Refining a minibinder against DNA topoisomerase IV subunit A

The starting design is a three-helix, 63-residue minibinder that lies across strands and loops of DNA topoisomerase IV subunit A from Flavobacteriia. All structures and binding changes here are computed predictions, not observations.

Target, possibly a single domain: MKKLLYIILPAFLLVACYSQERNCADFKTGKFRFETTIDGKTQITELTRTDSLQTETYNGKTTQASVRWLNDCEFVLKDLEATSKEEKESIHMKILTTKDNAATVEYSIVGDTHKQKGTVTKLN

Starting design: MDEELKKMLRMLEELKNGPLPGSMSMFLDFFSGYVNEAKDDPESKEKAKRLAKRFEKFLEEAQ

Folding the sequences together gives this model.
């Protein structure tokens, strides 16, 4: 009896550790490259993220979105420069997997069931 | 195909070929999906129209 309990406990802990091997913390802040493919065309953007702000540079202009972390691996982006209330939609981001300096992310418009995937690469 | 949908398809093609901020690329990804569904789904057509207004404002401000 006691040996069976001891075997079951370690196996359960190993499963929990495996499910937590995603290293989402490395992707919370820093400089990143985001990539996605839209109708066979690749879009690539560089960005900087802090605890509460994401900044992107586009044609010499800077755009800003707020960052709200829901847990270690999920956050919401809201464009700070949107001016129309009926078009202020947020993006929910979920880190699915991490490997070295890259992460696969899933994103959706908050309140919508459609989901898309992209890749985030951490830059030094 | 109605004229509103044709306009959104042209907008999609123009935006795909230019550089975009990452956040706008995410919205363009959804716009592509909604526009492709819009012929057969009125809800997707309305979602596409909301995103189209967002892109129109972005293009005006990128002046």
């Amino acid at each position: 009896m006691k040996k069976l309990l001891y075997i079951i406990l370690p196996a359960f802990l190993l499963v929990a550790c495996y499910s937590q091997e995603r290293n989402c913390a490395d992707f919370k802040t820093g400089k990143f490259r985001f990539e996605t493919t839209i109708d066979g065309k690749t879009q690539i953007t560089e960005l900087t993220r802090t605890d509460s702000l994401q900044t992107e540079t586009y044609n010499g202009k800077t755009t800003q979105a707020s960052v709200r972390w829901l847990n270690d691996c999920e956050f919401v982006l809201k464009d700070l420069e949107a001016t129309s209330k009926e078009e202020k939609e947020s993006i929910h981001m979920k880190i699915l997997t991490t490997k070295d300096n890259a992460a696969t992310v899933e994103y959706s418009i908050v309140g919508d069931t459609h989901k898309q995937k992209g890749t985030v690469t951490k830059l030094n | 195909m109605d004229e509103e949908l044709k306009k959104m398809l042209r907008m999609l093609e123009e935006l795909k070929n230019g550089p975009l901020p990452g956040s706008m690329s995410m919205f363009l990804d959804f716009f592509s999906g909604y526009v492709n569904e819009a012929k057969d789904d009125p809800e997707s057509k309305e979602k596409a129209k909301r995103l189209a207004k967002r892109f129109e404002k972005f293009l005006e401000e990128a002046q």

The binder's second helix supplies most of the interface. Its Met26 rests against target Phe34, Ile91, Met93 and Tyr107, its Asp29 hydrogen-bonds to target Thr36 and Tyr107, and its Phe30 lies between target Ile109 and Gln116. The outer helices add salt bridges. Each candidate mutates the reference, the best binder so far, and is compared with it.

Q: What does G22K/K53N do to the starting design?

A: It makes binding less likely, by the model. Binder Gly22 hydrogen-bonds through its backbone to target Thr45 and Glu56, while Lys53 in helix 3 has no lasting partner. The candidate cannot be placed reliably, so contacts offer no explanation.

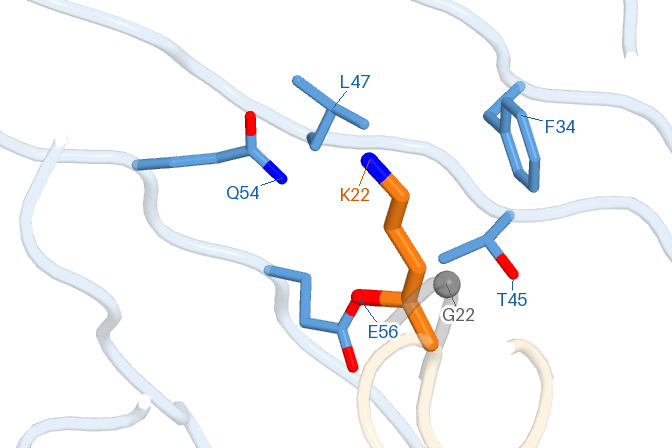
G22K near target Phe34, Thr45 and Glu56, with the old residue gray, the new one orange and the target's residues blue. Each close-up shows one of several predicted models, with close polar atoms joined by dashes; the text follows the consensus of the predictions, so the two can differ.

Q: How does G22R/S32R fare?

A: Predicted binding is about unchanged, and the reference stays. Binder Arg22 keeps the backbone bonds, touches target Phe34 and Leu77, and forms salt bridges with target Glu56 and Asp79. Further along helix 2, Arg32 replaces serine's hydrogen bond to target Asp39 with a salt bridge. Extra charge pairs need not bring a net gain.

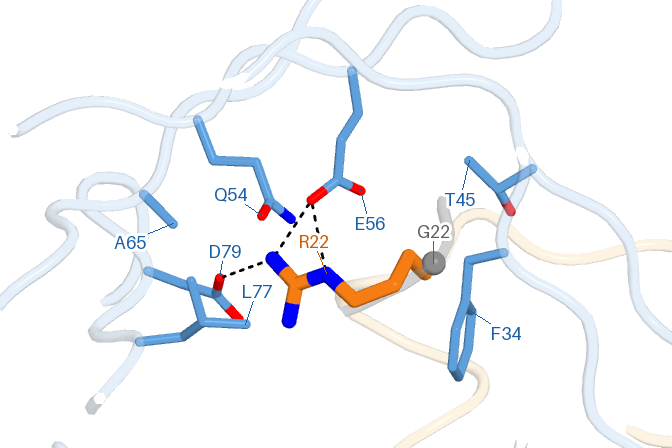
G22R among target Phe34, Glu56, Leu77 and Asp79.

Q: What about D29L/F30Y?

A: The model finds it less likely to bind, and gives no dependable pose. Leucine cannot make binder Asp29's hydrogen bonds, and tyrosine adds a hydroxyl to the ring lying against target Tyr107 and Ile109. Either could be responsible.

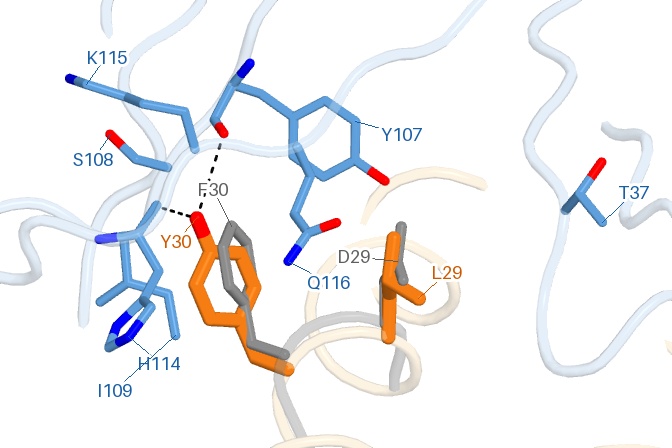
D29L/F30Y beside target Tyr107, Ile109 and Gln116.

Q: What comes of N36H/E37D?

A: The candidate is about as likely to bind, by the model, and is not kept. Late in helix 2, neither residue at position 36 engages the target steadily. The shorter Asp37 loses glutamate's hydrogen bond to target His114, which therefore seems dispensable.

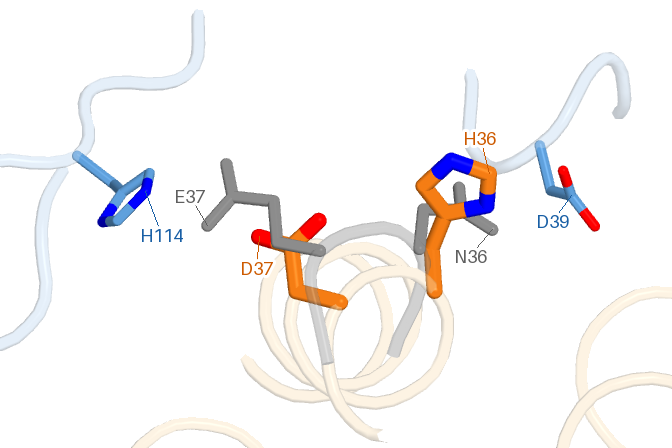
N36H/E37D with target Asp39 and His114.

Q: How does S23N/L28F compare?

A: Binding is predicted to be less likely. In the reference, helix 2 uses Ser23's backbone to bond to target Glu56 and Leu28 to touch target Ile38. Both replacements are larger, but without a trustworthy pose the cause remains open.

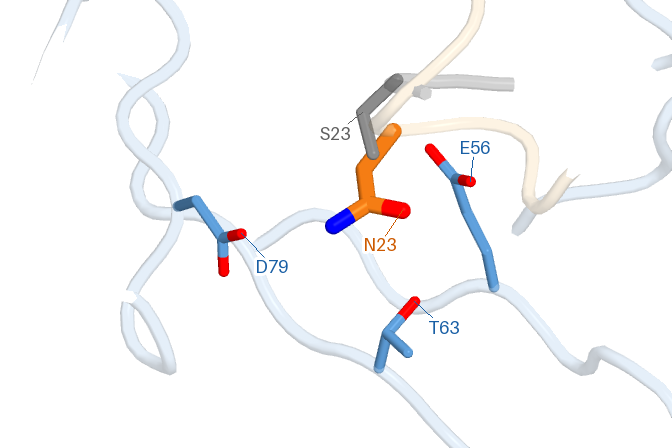
S23N laid onto the earlier design's pose, near target Glu56, Thr63 and Asp79.

Q: What happens with K16L/D29H?

A: It is more likely to bind, by the model, and becomes the reference. In helix 1, Leu16 gives up lysine's salt bridge to target Asp39 but still rests against that residue and Ile38. Binder His29 keeps aspartate's hydrogen bonds and adds others to target Gln116 and the Thr37 backbone. A ring that both donates and accepts hydrogen bonds plausibly suits this polar site, though neither mutation is tested alone.

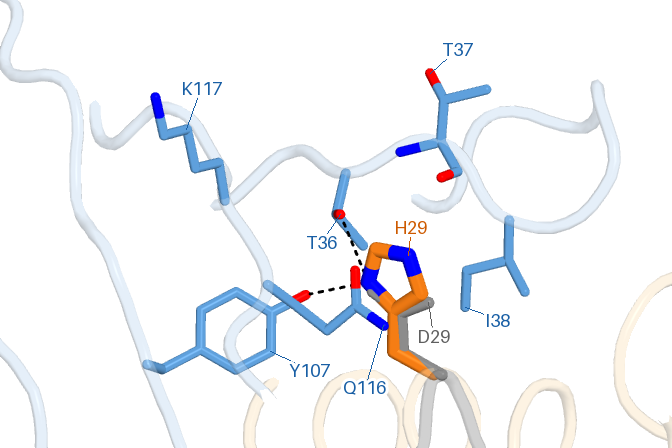
D29H among target Thr36, Thr37, Tyr107 and Gln116.

Q: What is the effect of L16D/Y34N?

A: The modelled chance of binding falls. Binder Asp16 leaves target Ile38 and Asp39 for Lys41, which loses its hydrogen bond to binder Asn17. In helix 2, the shorter Asn34 loses tyrosine's contacts with target Asp112 and His114. Both sites may contribute.

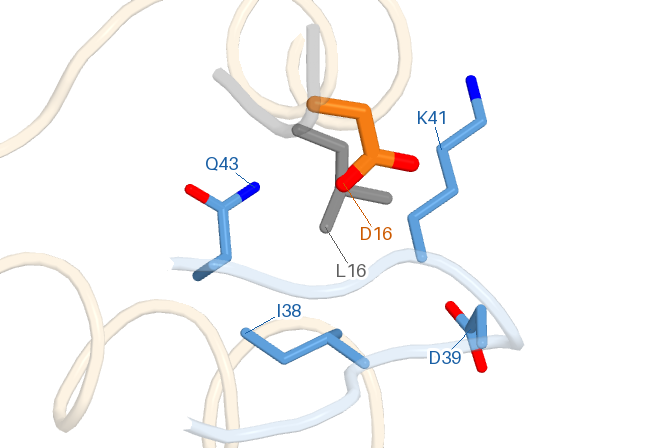
L16D near target Ile38, Asp39 and Lys41.

Q: And G22A/H29D?

A: The model sees little difference, so the reference stands. Binder Ala22 adds a methyl group against target Phe34, while Asp29 retains only the hydrogen bond to target Tyr107. A gain and a loss may be cancelling.

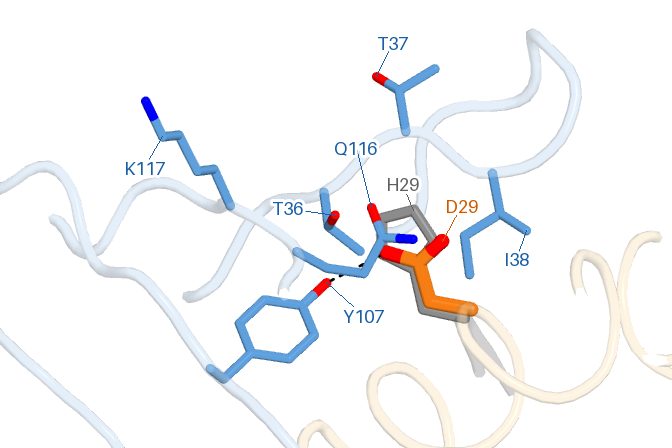
H29D beside target Thr36, Tyr107 and Gln116.

Q: Where does H29L/S32H lead?

A: To a design less likely to bind, by the model. Binder Leu29 still touches target Ile38 and Gln116 but makes none of histidine's hydrogen bonds. Binder His32 likewise trades a hydrogen bond to target Asp39 for packing. Filling space here seems a poor substitute for pairing polar groups.

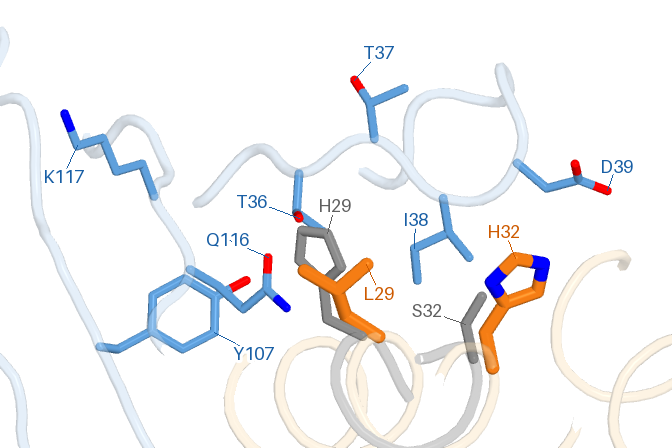
H29L/S32H with target Thr36, Ile38, Asp39 and Gln116.

Q: What does L20D/F27R do?

A: It lowers the predicted likelihood of binding, and the pose changes. Binder Phe27 lies against target Ile91 and Ile109, whereas Arg27 turns to target Asp79 and Glu87. In the loop before helix 2, Asp20 replaces a lightly engaged leucine and pairs with target Lys61. The new salt bridges apparently cannot repay the lost hydrophobic packing.

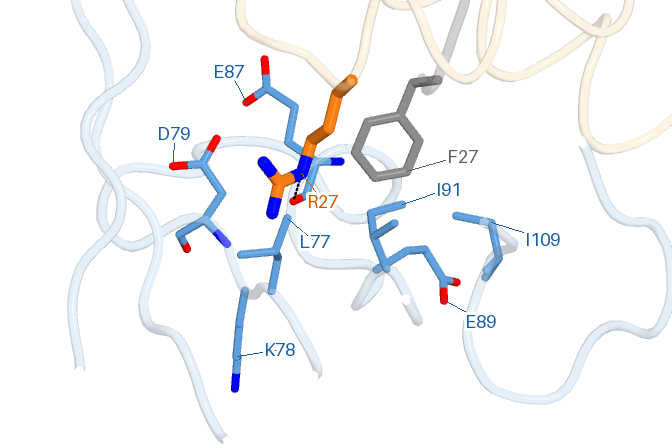
F27R among target Asp79, Glu87, Ile91 and Ile109.

Q: How does L16Y/M26W turn out?

A: By the model, it is less likely to bind. Binder Tyr16 adds a hydrogen bond to target Asp39, but Trp26 loses methionine's contact with target Met93. Hydrogen bonds from binder Gly22 to target Glu56 and binder His29 to target Thr36 also vanish, suggesting that the rigid indole fits less well than flexible methionine.

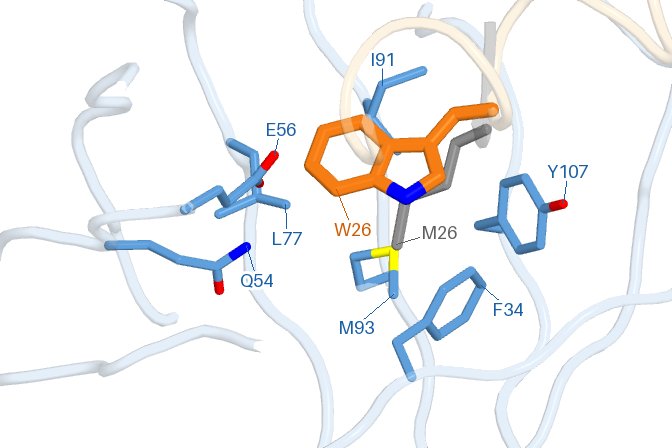
M26W beside target Phe34, Ile91, Met93 and Tyr107.

Q: What about S25M/N36D?

A: Its predicted chance of binding is level with the reference, which stays. Binder Ser25 only grazes the target, while Met25 reaches target Phe34 and the strand from Gln43 to Thr45. Binder position 36 remains unengaged. The contacts do not explain why the added packing brings no gain.

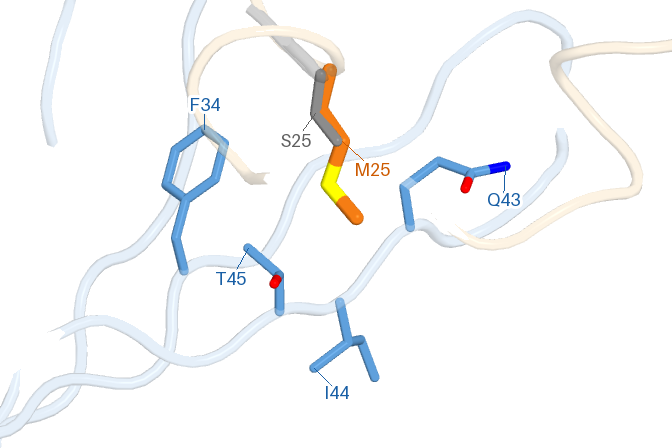
S25M with target Phe34, Gln43, Ile44 and Thr45.

Q: What follows from L16D/E37K?

A: Binding becomes less likely, by the model. Binder Lys37 preserves the hydrogen bond to target His114, but Asp16 loses leucine's packing and brings a negative charge close to target Asp39. Both candidates carrying Asp16 fall behind, which points to the aspartate.

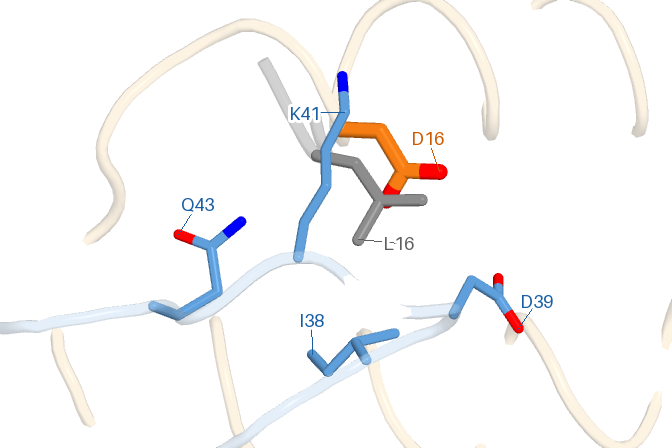
L16D beside target Ile38, Asp39 and Gln43.

Q: How does L20M/G22A fare?

A: The model rates it more likely to bind, and both mutations enter the reference. Binder Met20, like leucine, only brushes the target. Binder Ala22 keeps the backbone bond to target Glu56 and gains contact with target Phe34. Alanine also favors a helix more than glycine does, so it offers the clearer explanation, although Met20 may contribute.

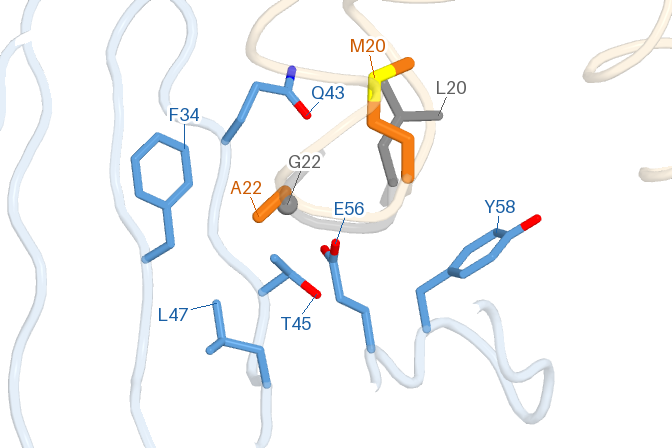
L20M/G22A near target Phe34, Thr45, Glu56 and Tyr58.

Q: What happens with L16Q/H29F?

A: It is far less likely to bind, by the model. Binder Gln16 exchanges leucine's contacts for a hydrogen bond to target Asp39. Binder Phe29 loses all of histidine's hydrogen bonds, and neighboring Phe30 parts from target Lys115 and Gln116. Histidine's value probably lies in its nitrogens more than its ring shape.

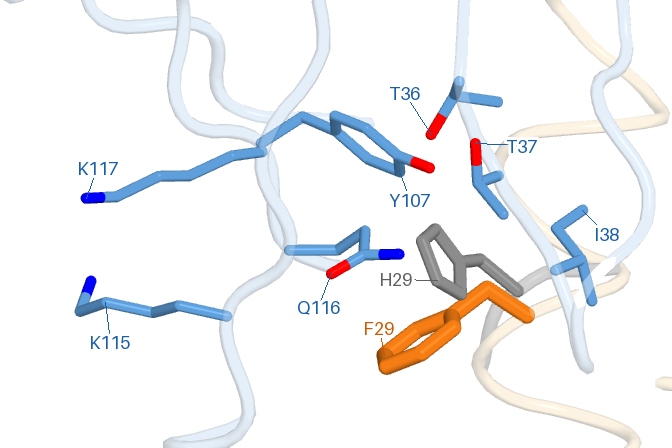
H29F among target Thr36, Thr37, Tyr107 and Gln116.

Q: And S25W/F30Y?

A: The predicted likelihood of binding drops sharply. Binder Trp25 extends serine's contact with target Gln43 to Thr45. Binder Tyr30 bonds to the target His114 backbone but loses packing against target Tyr107 and Lys115. Satisfying the hydroxyl may displace the ring, though tryptophan's bulk could also matter.

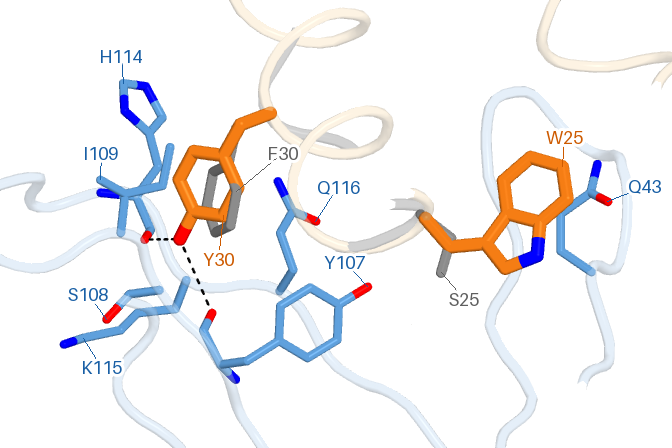
S25W/F30Y with target Gln43, Tyr107, Ile109 and His114.

Q: What comes of S23I/S25I?

A: This candidate is more likely to bind, by the model, and takes over as the reference. Binder Ile23 trades serine's hydrogen bonds with target Glu56 for packing against target Leu77 and Asp79. Binder Ile25 reaches target Phe34 and Thr45 as well as Gln43. Together they probably bury more nonpolar surface around binder Met26.

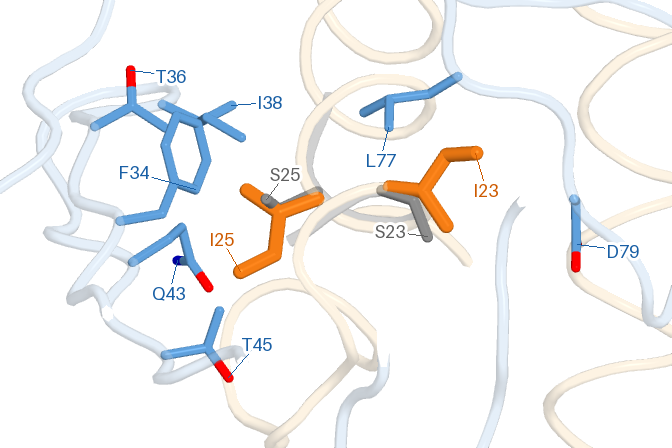
S23I/S25I beside target Phe34, Thr45, Leu77 and Asp79.

Q: How does F30L/S32Y compare?

A: The model calls it roughly a tie, and the reference is retained. Binder Leu30 still meets target Tyr107, Ser108, Ile109 and Gln116, though no longer His114 or Lys115. Binder Tyr32 swaps a hydrogen bond for packing against target Ile38 and Asp39. Position 30 may not need a ring, unless Tyr32 is masking a loss.

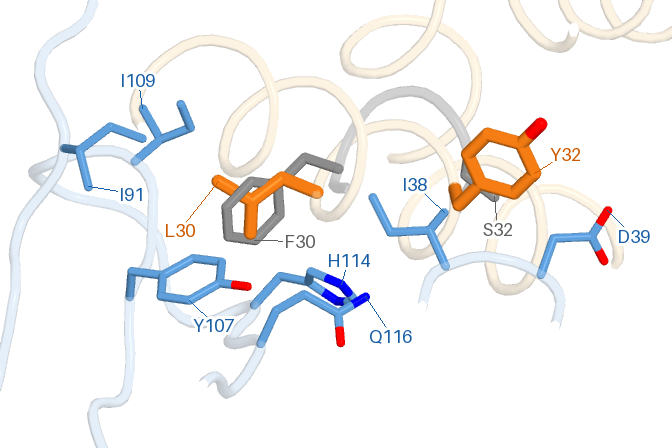
F30L/S32Y near target Ile38, Asp39, Tyr107 and Ile109.

Q: What does H29M/Q63E do?

A: It leaves the design less likely to bind, by the model. The binder's terminal residue 63 has no steady contact either way. Binder Met29 touches target Ile38, Tyr107 and Gln116 without histidine's hydrogen bonds, and their loss is the likely cause.

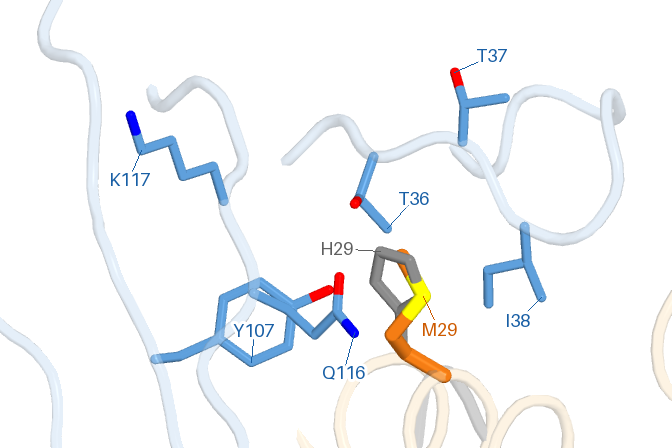
H29M among target Thr36, Ile38, Tyr107 and Gln116.

The best design overall carries K16L/L20M/G22A/S23I/S25I/D29H. By the model it is far more likely to bind than the start, and its interface is predicted with confidence.

Final design: MDEELKKMLRMLEELLNGPMPAIMIMFLHFFSGYVNEAKDDPESKEKAKRLAKRFEKFLEEAQ

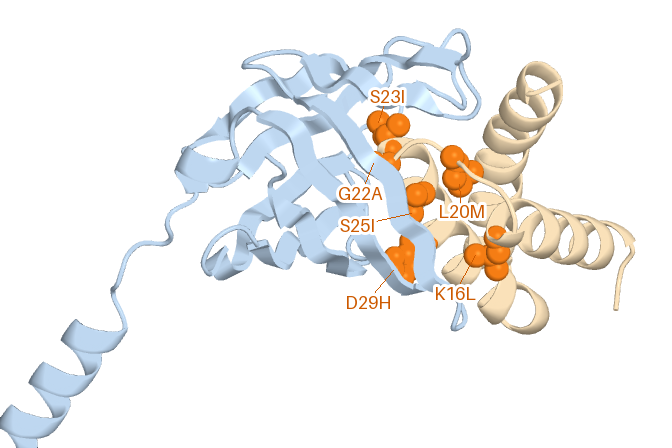
The final complex, with the target pale blue, the binder pale orange and side chains that differ from the start as orange spheres.

Q: What does this target want from a binder?

A: The predictions favor a helix with moderately sized hydrophobic side chains. Binder Ala22, Ile23, Ile25 and Met26 cover the patch around target Phe34 and Leu77, while binder Phe27 and Phe30 cover target Ile91, Tyr107 and Ile109. Beside them, binder position 29 is best given a hydrogen-bonding residue, with histidine making the fullest network. Leucine suits binder position 16, next to target Ile38, and binder positions 32, 36 and 37 appear more permissive.

Because mutations come in pairs, individual preferences are inferences. The predictions argue against leucine, methionine or phenylalanine at binder position 29, aspartate at 16 and tyrosine at 30, and more tentatively against tryptophan at 25 or 26 and arginine at 27. They favor extending the hydrophobic packing while keeping position 29's hydrogen bonds intact.